The target is the bacterial ATP-dependent Clp protease proteolytic subunit.

Target sequence: MFSLESEDDTPPAATAEPRNSYLEEKAFKSRTLLIFGSITDSVAADVTRRLIALDADSGDKPIDILVSSPGGHLESGDAIHDVVRFISAPVHMIGTGWVGSAATHLFLAAPRERRVCLPNTRFLIHQPSGGAGGQATDIAIQAQEIIKARQRIAHEIARETGKPIDVVLADIERDRWLSATEAVEYGLVSRIIQRKTELRPE

Starting minibinder sequence: GEEEEEEEKEKREEFALLELEAKTLLEYAEQAIERAARELKKVMNNGGDDEADLEEIVELLKAAREALIMAARVIRKMLRMRQ

Predicted structure:
């Protein structure tokens, strides 16, 4: 007896295609992304997918990212930061509401001339935090890893803002909140904009 | 002059990076000591007989010592830079 059933008759996991909405189509065509709320692994995956798709659509046209986030998982922020620099399309960062912690890190992936904010935006800069949890034998390793992360973030802020590293280290040791005006003075953004037409003036 | 100002800037920046390193190592040593103290208090409240818990306390204290030695090396470098 020859059986036509195969062990692959298990239906594939249902692909719950997200509803293709008018809003998603408009966001893609306008090349606009939102990074709102806490930075998580799922946010990093979703943003990365969207960046790759937009870059494949055009490596020359700008991508606009509105950022309103208190931060979150540092490695997820690293992933977004690196993908922004990995792709060919130029990325413009637009701060709104608040941009803090890991969100400031990914925000700095764009060069200063492509970083702007809306008038009521606040920025939080501070160094990465960590604890001496886990096994006792790992504590020295954990300290060395957090030192490396703190140095890397401080060097990035210094490089991308033009501030001396010693000034940055002092500023990020404790939470430092900056208004939109202070963010311009600090070099976190190039300017404050109020209307979309100001994003690329011509 | 300008050469002296540039050299002073470089030393100030290096000193700040070393300060970050030393403070972070001290932070972790403090946490290890605090954990050891909490675990010792638990052992004493439970009659003080658990050999595995006491060995963990010893390992936490060893980790704190290692971090302190590393911090001291960084601070010695900071001291030499002030010369």
């Amino acid at each position: 007896m020859f059986s036509l059933e195969s062990e692959d008759d298990t239906p594939p996991a249902a692909t719950a295609e997200p509803r293709n909405s008018y809003l998603e189509e408009k966001a893609f065509k306008s090349r606009t992304l939102l990074i709102f709320g806490s930075i998580t692994d799922s946010v990093a995956a979703d943003v990365t997918r969207r960046l790759i798709a937009l870059d494949a659509d055009s490596g020359d046209k700008p991508i606009d990212i509105l950022v309103s986030s208190p931060g979150g998982h540092l490695e997820s922020g690293d992933a977004i930061h690196d993908v922004v620099r990995f792709i060919s399309a130029p990325v413009h960062m637009i701060g709104t509401g608040w941009v803090g912690s890991a969100a400031t890190h990914l925000f700095l992936a764009a060069p200063r001339e492509r970083r702007v904010c809306l008038p009521n935006t606040r920025f939080l800069i501070h160094q990465p935090s960590g604890g001496a949890g886990g096994q006792a034998t790992d504590i020295a390793i954990q300290a060395q890893e957090i030192i490396k992360a703190r140095q890397r973030i401080a060097h990035e802020i210094a490089r991308e803002t033009g501030k001396p590293i010693d000034v940055v280290l002092a500023d990020i040791e404790r939470d430092r909140w900056l208004s939109a005006t202070e963010a311009v003075e600090y070099g976190l953004v190039s300017r404050i904009i109020q209307r979309k037409t100001e994003l690329r003036p011509e | 002059g300008e050469e002296e100002e540039e050299e002073e800037k470089e030393k100030r920046e290096e000193f700040a990076l070393l300060e970050l390193e030393a403070k972070t190592l001290l932070e972790y040593a403090e946490q290890a000591i605090e954990r050891a103290a909490r675990e010792l208090k638990k052992v004493m409240n439970n009659g003080g007989d658990d050999e595995a818990d006491l060995e963990e306390i010893v390992e936490l204290l060893k980790a704190a010592r290692e971090a302190l030695i590393m911090a001291a090396r960084v601070i010695r470098k900071m001291l030499r830079m002030r010369q």

All the structures and binding effects described here are predicted by computation, and none has been measured.

Trial 1 makes E13N and L20R in the binder's first helix, and predicted binding is far weaker. In the parent (the best design so far), E13 lies against target I165 and the like-charged D166, while L20 rests on target R150, Q151 and L169. The variant cannot be placed reliably on the target. An arginine beside target R150 may bring charge repulsion, but the paired substitutions leave the cause uncertain. Neither is kept.

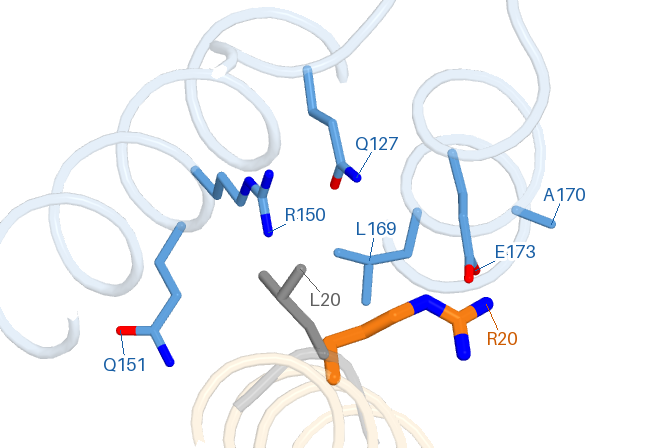
Binder L20R near target R150, Q151 and L169, with the old side chain gray, the new one orange and target residues blue. In every panel, a dashed line is a polar contact in that particular model; the text follows the consensus of the predictions, so the two can differ.

Trial 2 combines L25Y, E30R, Q31M and A63V, leaving the modelled interaction about the same. Binder Y25 touches target I147 as the leucine did, and position 30 still has no steady partner. Binder M31 gives up a hydrogen bond to the target's A132 backbone but reaches G131. On the second helix, V63 adds target A136 and A140 to its I139 contact, while binder Y28 loses part of its packing. Gains and losses may cancel, and the parent stays.

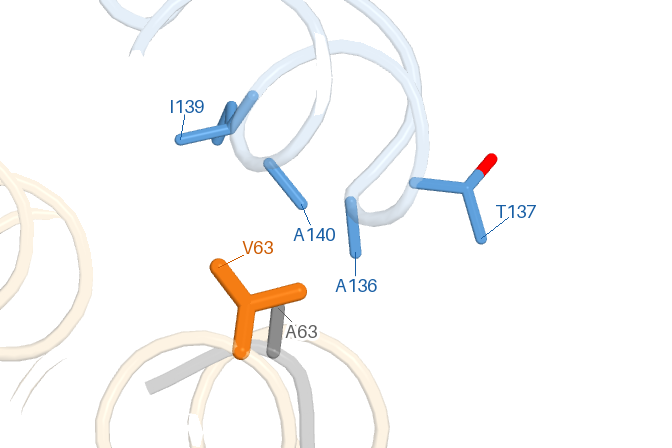
Binder A63V beside target A136, T137, I139 and A140.

With L17I and R35Q, trial 3 weakens predicted binding. Binder L17 nestles against target H155, I165 and L169, whereas isoleucine, which branches closer to the backbone, meets Q151 instead. Binder R35 hydrogen-bonds to the backbone of target loop residues A132 and G134, but the shorter glutamine only grazes G134. Either loss could explain the result, and both substitutions are dropped.

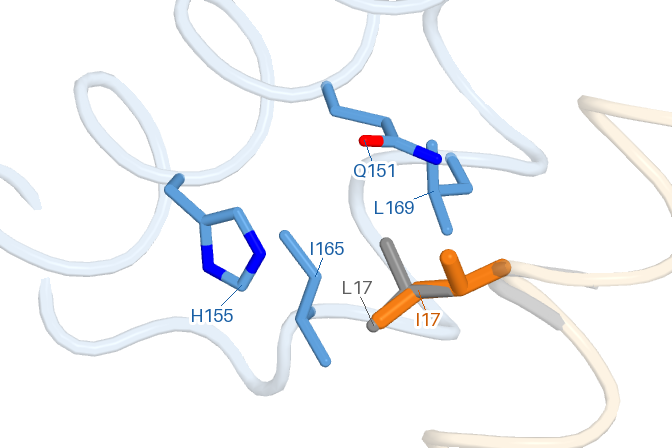
Binder L17I among target Q151, H155, I165 and L169.

Trial 4 makes A16G alone, and the modelled interaction gets weaker. The alanine's methyl group, on the binder's first helix, sits against target D166; glycine loses that contact and scarcely reaches target L169. Glycine's flexibility may also make the helix less stable.

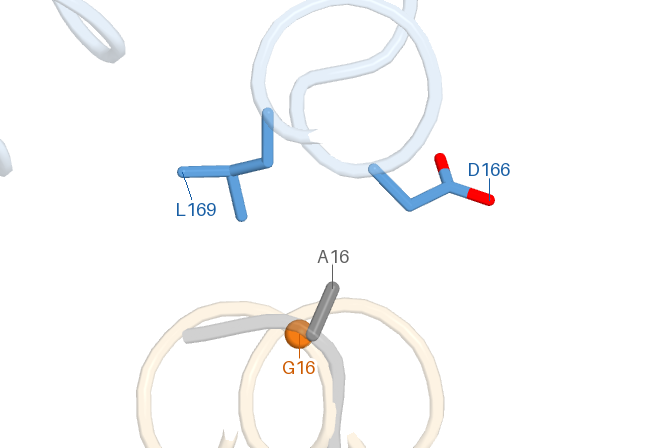
Binder A16G near target D166 and L169.

Trial 5 tries A16P, and predicted binding is again weaker than the parent's. Proline keeps the contact with target D166, but binder L20 leaves target L169 and binder E66 leaves target A140. Proline lacks the backbone hydrogen needed for helical bonding, so it may distort the helix. Both substitutions at this position suit a helix poorly, and alanine stays.

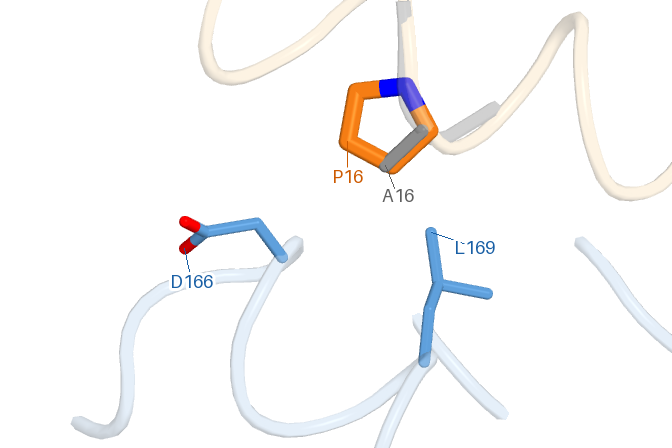
Binder A16P near target D166 and L169.

In trial 6, A63M on the second helix weakens the modelled interaction. Methionine keeps alanine's contact with target I139 and adds T137, yet binder E66 loses target A140. Since valine was tolerated among the substitutions of trial 2, the longer methionine may exceed the room available. An added contact need not mean a better fit, and A63 is retained.

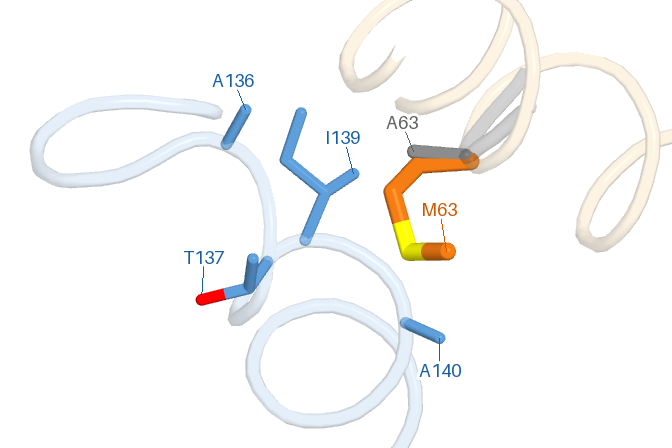
Binder A63M beside target A136, T137, I139 and A140.

Trial 7 pairs Y28R with E66D, and predicted binding becomes much weaker. The parent's Y28 spreads across target loop residues G131 and A132 and helix residues I139, Q142, A143 and I146, while its E66 touches target A140. No dependable bound arrangement emerges for the variant, which is set aside. Replacing a ring with a charge on this mostly nonpolar surface is a plausible cause, although E66D may contribute.

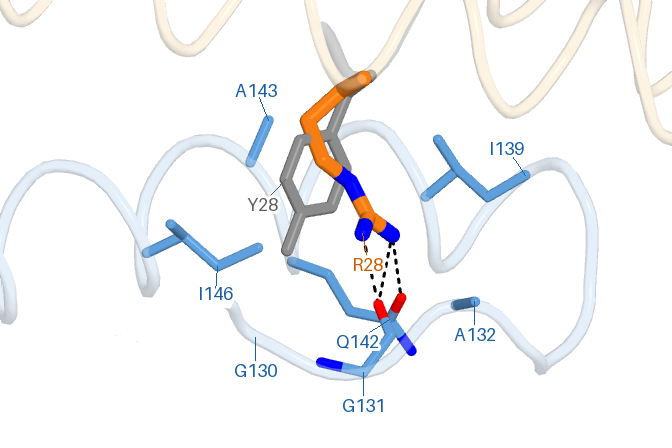
Binder Y28R among target G131, A132, I139, Q142, A143 and I146.

Trial 8 pairs L25Y with Y28F, and predicted binding becomes stronger. Binder Y25 now covers target A143 and Q144 as well as I147. Binder F28, lacking tyrosine's hydroxyl, keeps the earlier contacts and adds target G130, and binder R35 settles against target A132 and G133. The two rings seem to suit this stretch of helix and loop. L25Y brought no overall gain in trial 2, but its companions differed, so neither substitution can take sole credit. Both enter the new parent.

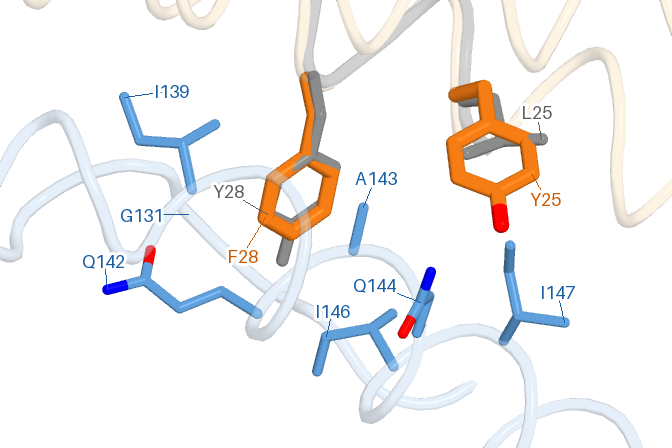
Binder Y28F and L25Y near target G131, I139, A143, Q144, I146 and I147.

Trial 9 introduces T24E, E27Q, F28Q and R35W; the modelled interaction gets far weaker. In the parent, T24 hydrogen-bonds to target R150 and touches I146 and I147, E27 forms a salt bridge with that same arginine, F28 lies between the target's loop and helix, and R35 holds the loop backbone. Changing all four probably removes too much of the first helix's grip. The variant has no trustworthy placement to show which loss matters most, and it is discarded.

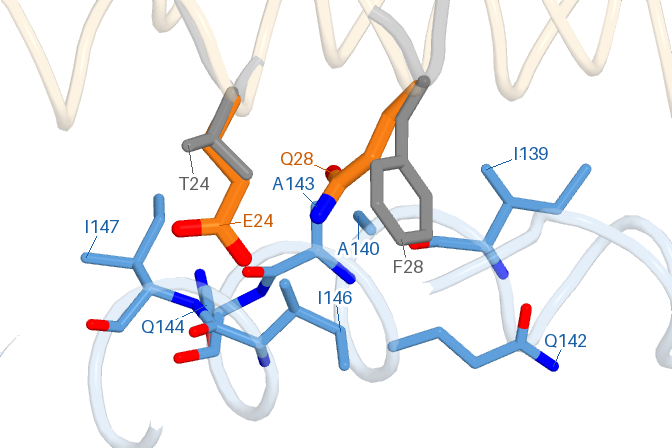
Binder F28Q and T24E, overlaid on the parent's pose, near target I139, A143, I146 and I147.

In trial 10, A67L strengthens the modelled interaction. Alanine at this second-helix position has no steady target contact, whereas leucine reaches target A140. The longer nonpolar side chain probably fills a gap, outweighing the lost contact between binder T24 and target I146. Because this substitution comes alone, the gain can be assigned to it, and L67 is carried forward.

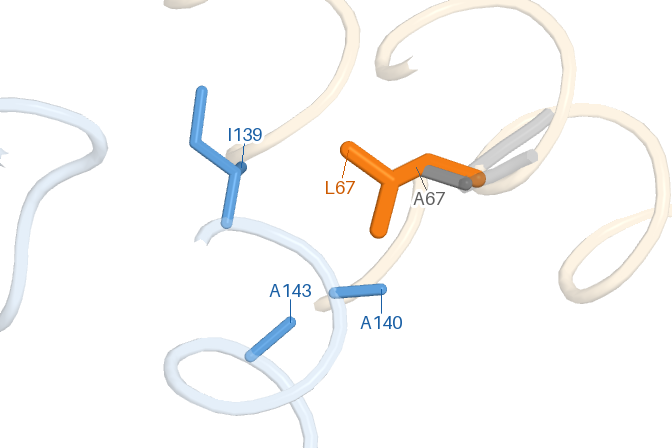
Binder A67L beside target I139, A140 and A143.

Trial 11 makes L20M, and predicted binding is essentially unchanged. Methionine lies against target R150, Q151 and L169, just as leucine does. The site appears to accept either of these similarly sized nonpolar side chains, and the parent keeps L20.

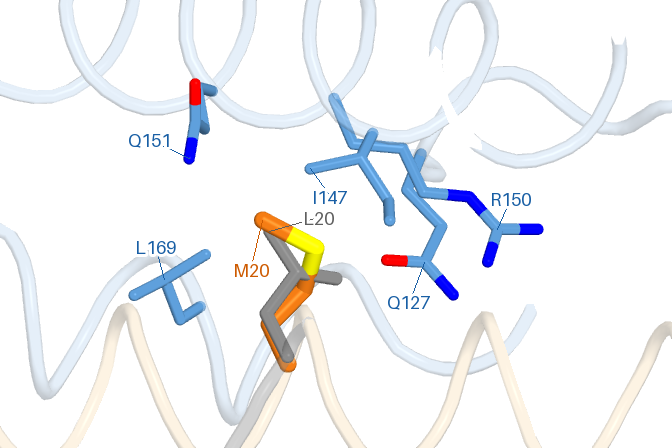
Binder L20M among target I147, R150, Q151 and L169.

Trial 12 brings E66Q, M70F, R73A and R82L to the second helix, and predicted binding is stronger. Binder positions 66 and 70 only brush the target before and after, both at A140 and the latter also at Q144. Positions 73 and 82 have no steady contact in either design. Elsewhere, binder E13 gains packing against target D166 and binder F28 loses target I139. These contacts do not explain the improvement, and all four substitutions pass into the parent together.

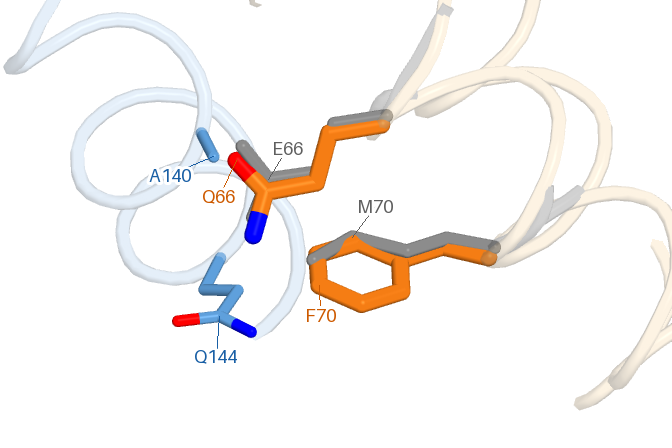
Binder M70F and E66Q near target A140 and Q144.

With K23Y and E27W in trial 13, the modelled interaction gets weaker. The parent has salt bridges from K23 to target E173 and from E27 to target R150, and both disappear. The tyrosine finds no steady partner, while the tryptophan leans on target G131, and binder Q31 loses its hydrogen bond to the target's A132 backbone. Complementary charge seems more useful here than aromatic bulk, so the parent stands.

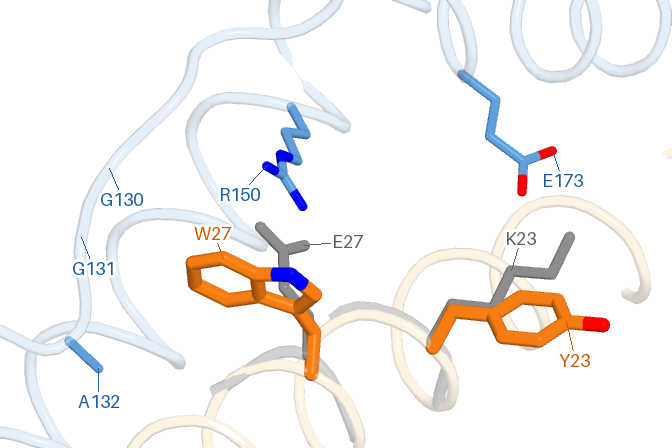
Binder E27W and K23Y near target G131, A132, R150 and E173.

Trial 14 combines L17S and E56Y, making predicted binding far weaker. Binder position 17 trades nonpolar contact with target L169 for a hydrogen bond to Q151. Binder position 56, previously just skimming target A136, now hydrogen-bonds to the G134 backbone. As in trial 3, losing leucine accompanies a setback, which suggests its packing matters, though neither trial isolates it. The substitutions are not kept.

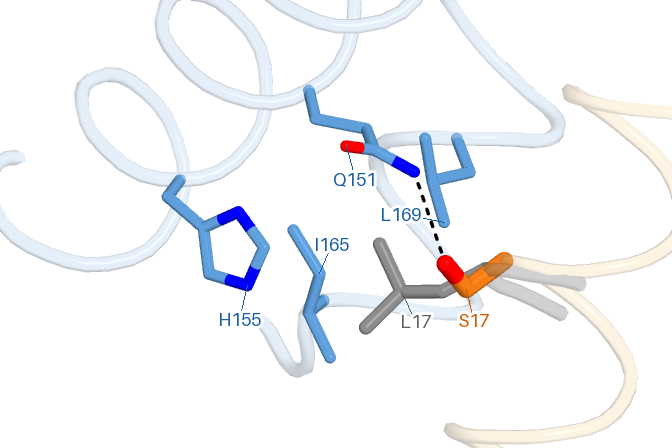
Binder L17S among target Q151, H155, I165 and L169.

Trial 15 reverses a charge with E21K, and the modelled interaction holds about level. Both side chains lie against target I147, presumably through their hydrocarbon stems, so the charge at the tip seems to matter little. The parent keeps E21.

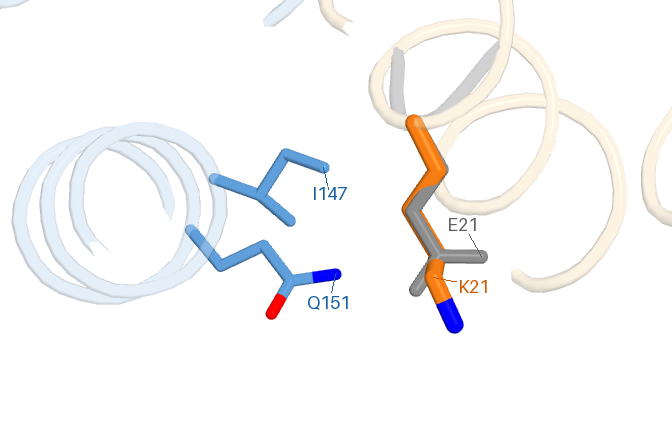
Binder E21K beside target I147 and Q151.

The best design overall comes from trial 12 and carries L25Y, Y28F, E66Q, A67L, M70F, R73A and R82L. Its predicted binding is far stronger than the starting design's, and its interface is modelled with confidence.

Final sequence: GEEEEEEEKEKREEFALLELEAKTYLEFAEQAIERAARELKKVMNNGGDDEADLEEIVELLKAARQLLIFAAAVIRKMLRMLQ

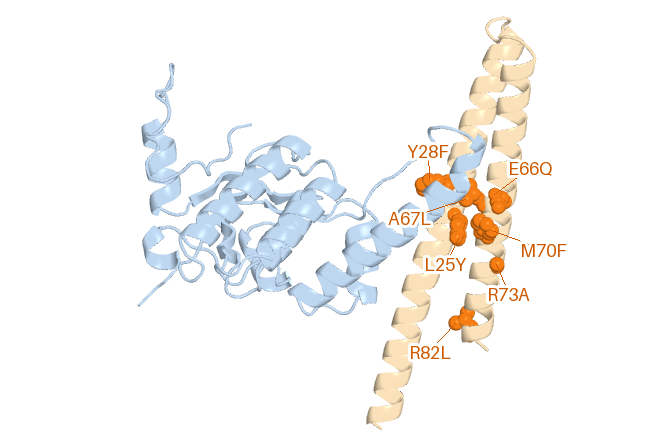
The whole final complex, with the target pale blue, the binder pale orange and side chains that differ from the start as orange spheres.

For this target, the predictions favor a binder whose first helix carries most of the interface. They favor aromatic rings at binder positions 25 and 28, with tyrosine over target A143, Q144 and I147 and phenylalanine between the target's G130–A132 loop and the neighboring helix. Nonpolar side chains suit the region around target L169: leucine at binder position 17, and leucine or methionine at 20. Around this packing, the best design retains polar partners, with binder K23 facing target E173, binder T24 and E27 engaging target R150, and binder Q31 and R35 bonding to the target's loop backbone. Much of this evidence comes from grouped substitutions, so individual contributions remain uncertain.

On the second helix, binder L60 rests on target A136, and the predictions favor a small residue at 63 against target I139 and leucine at 67 reaching target A140. Single substitutions argue against glycine or proline at binder position 16 and methionine at 63. Grouped ones caution against isoleucine or serine at 17, arginine at 20, arginine or glutamine at 28, replacing R35, and exchanging the salt bridges at 23 and 27 for aromatic rings.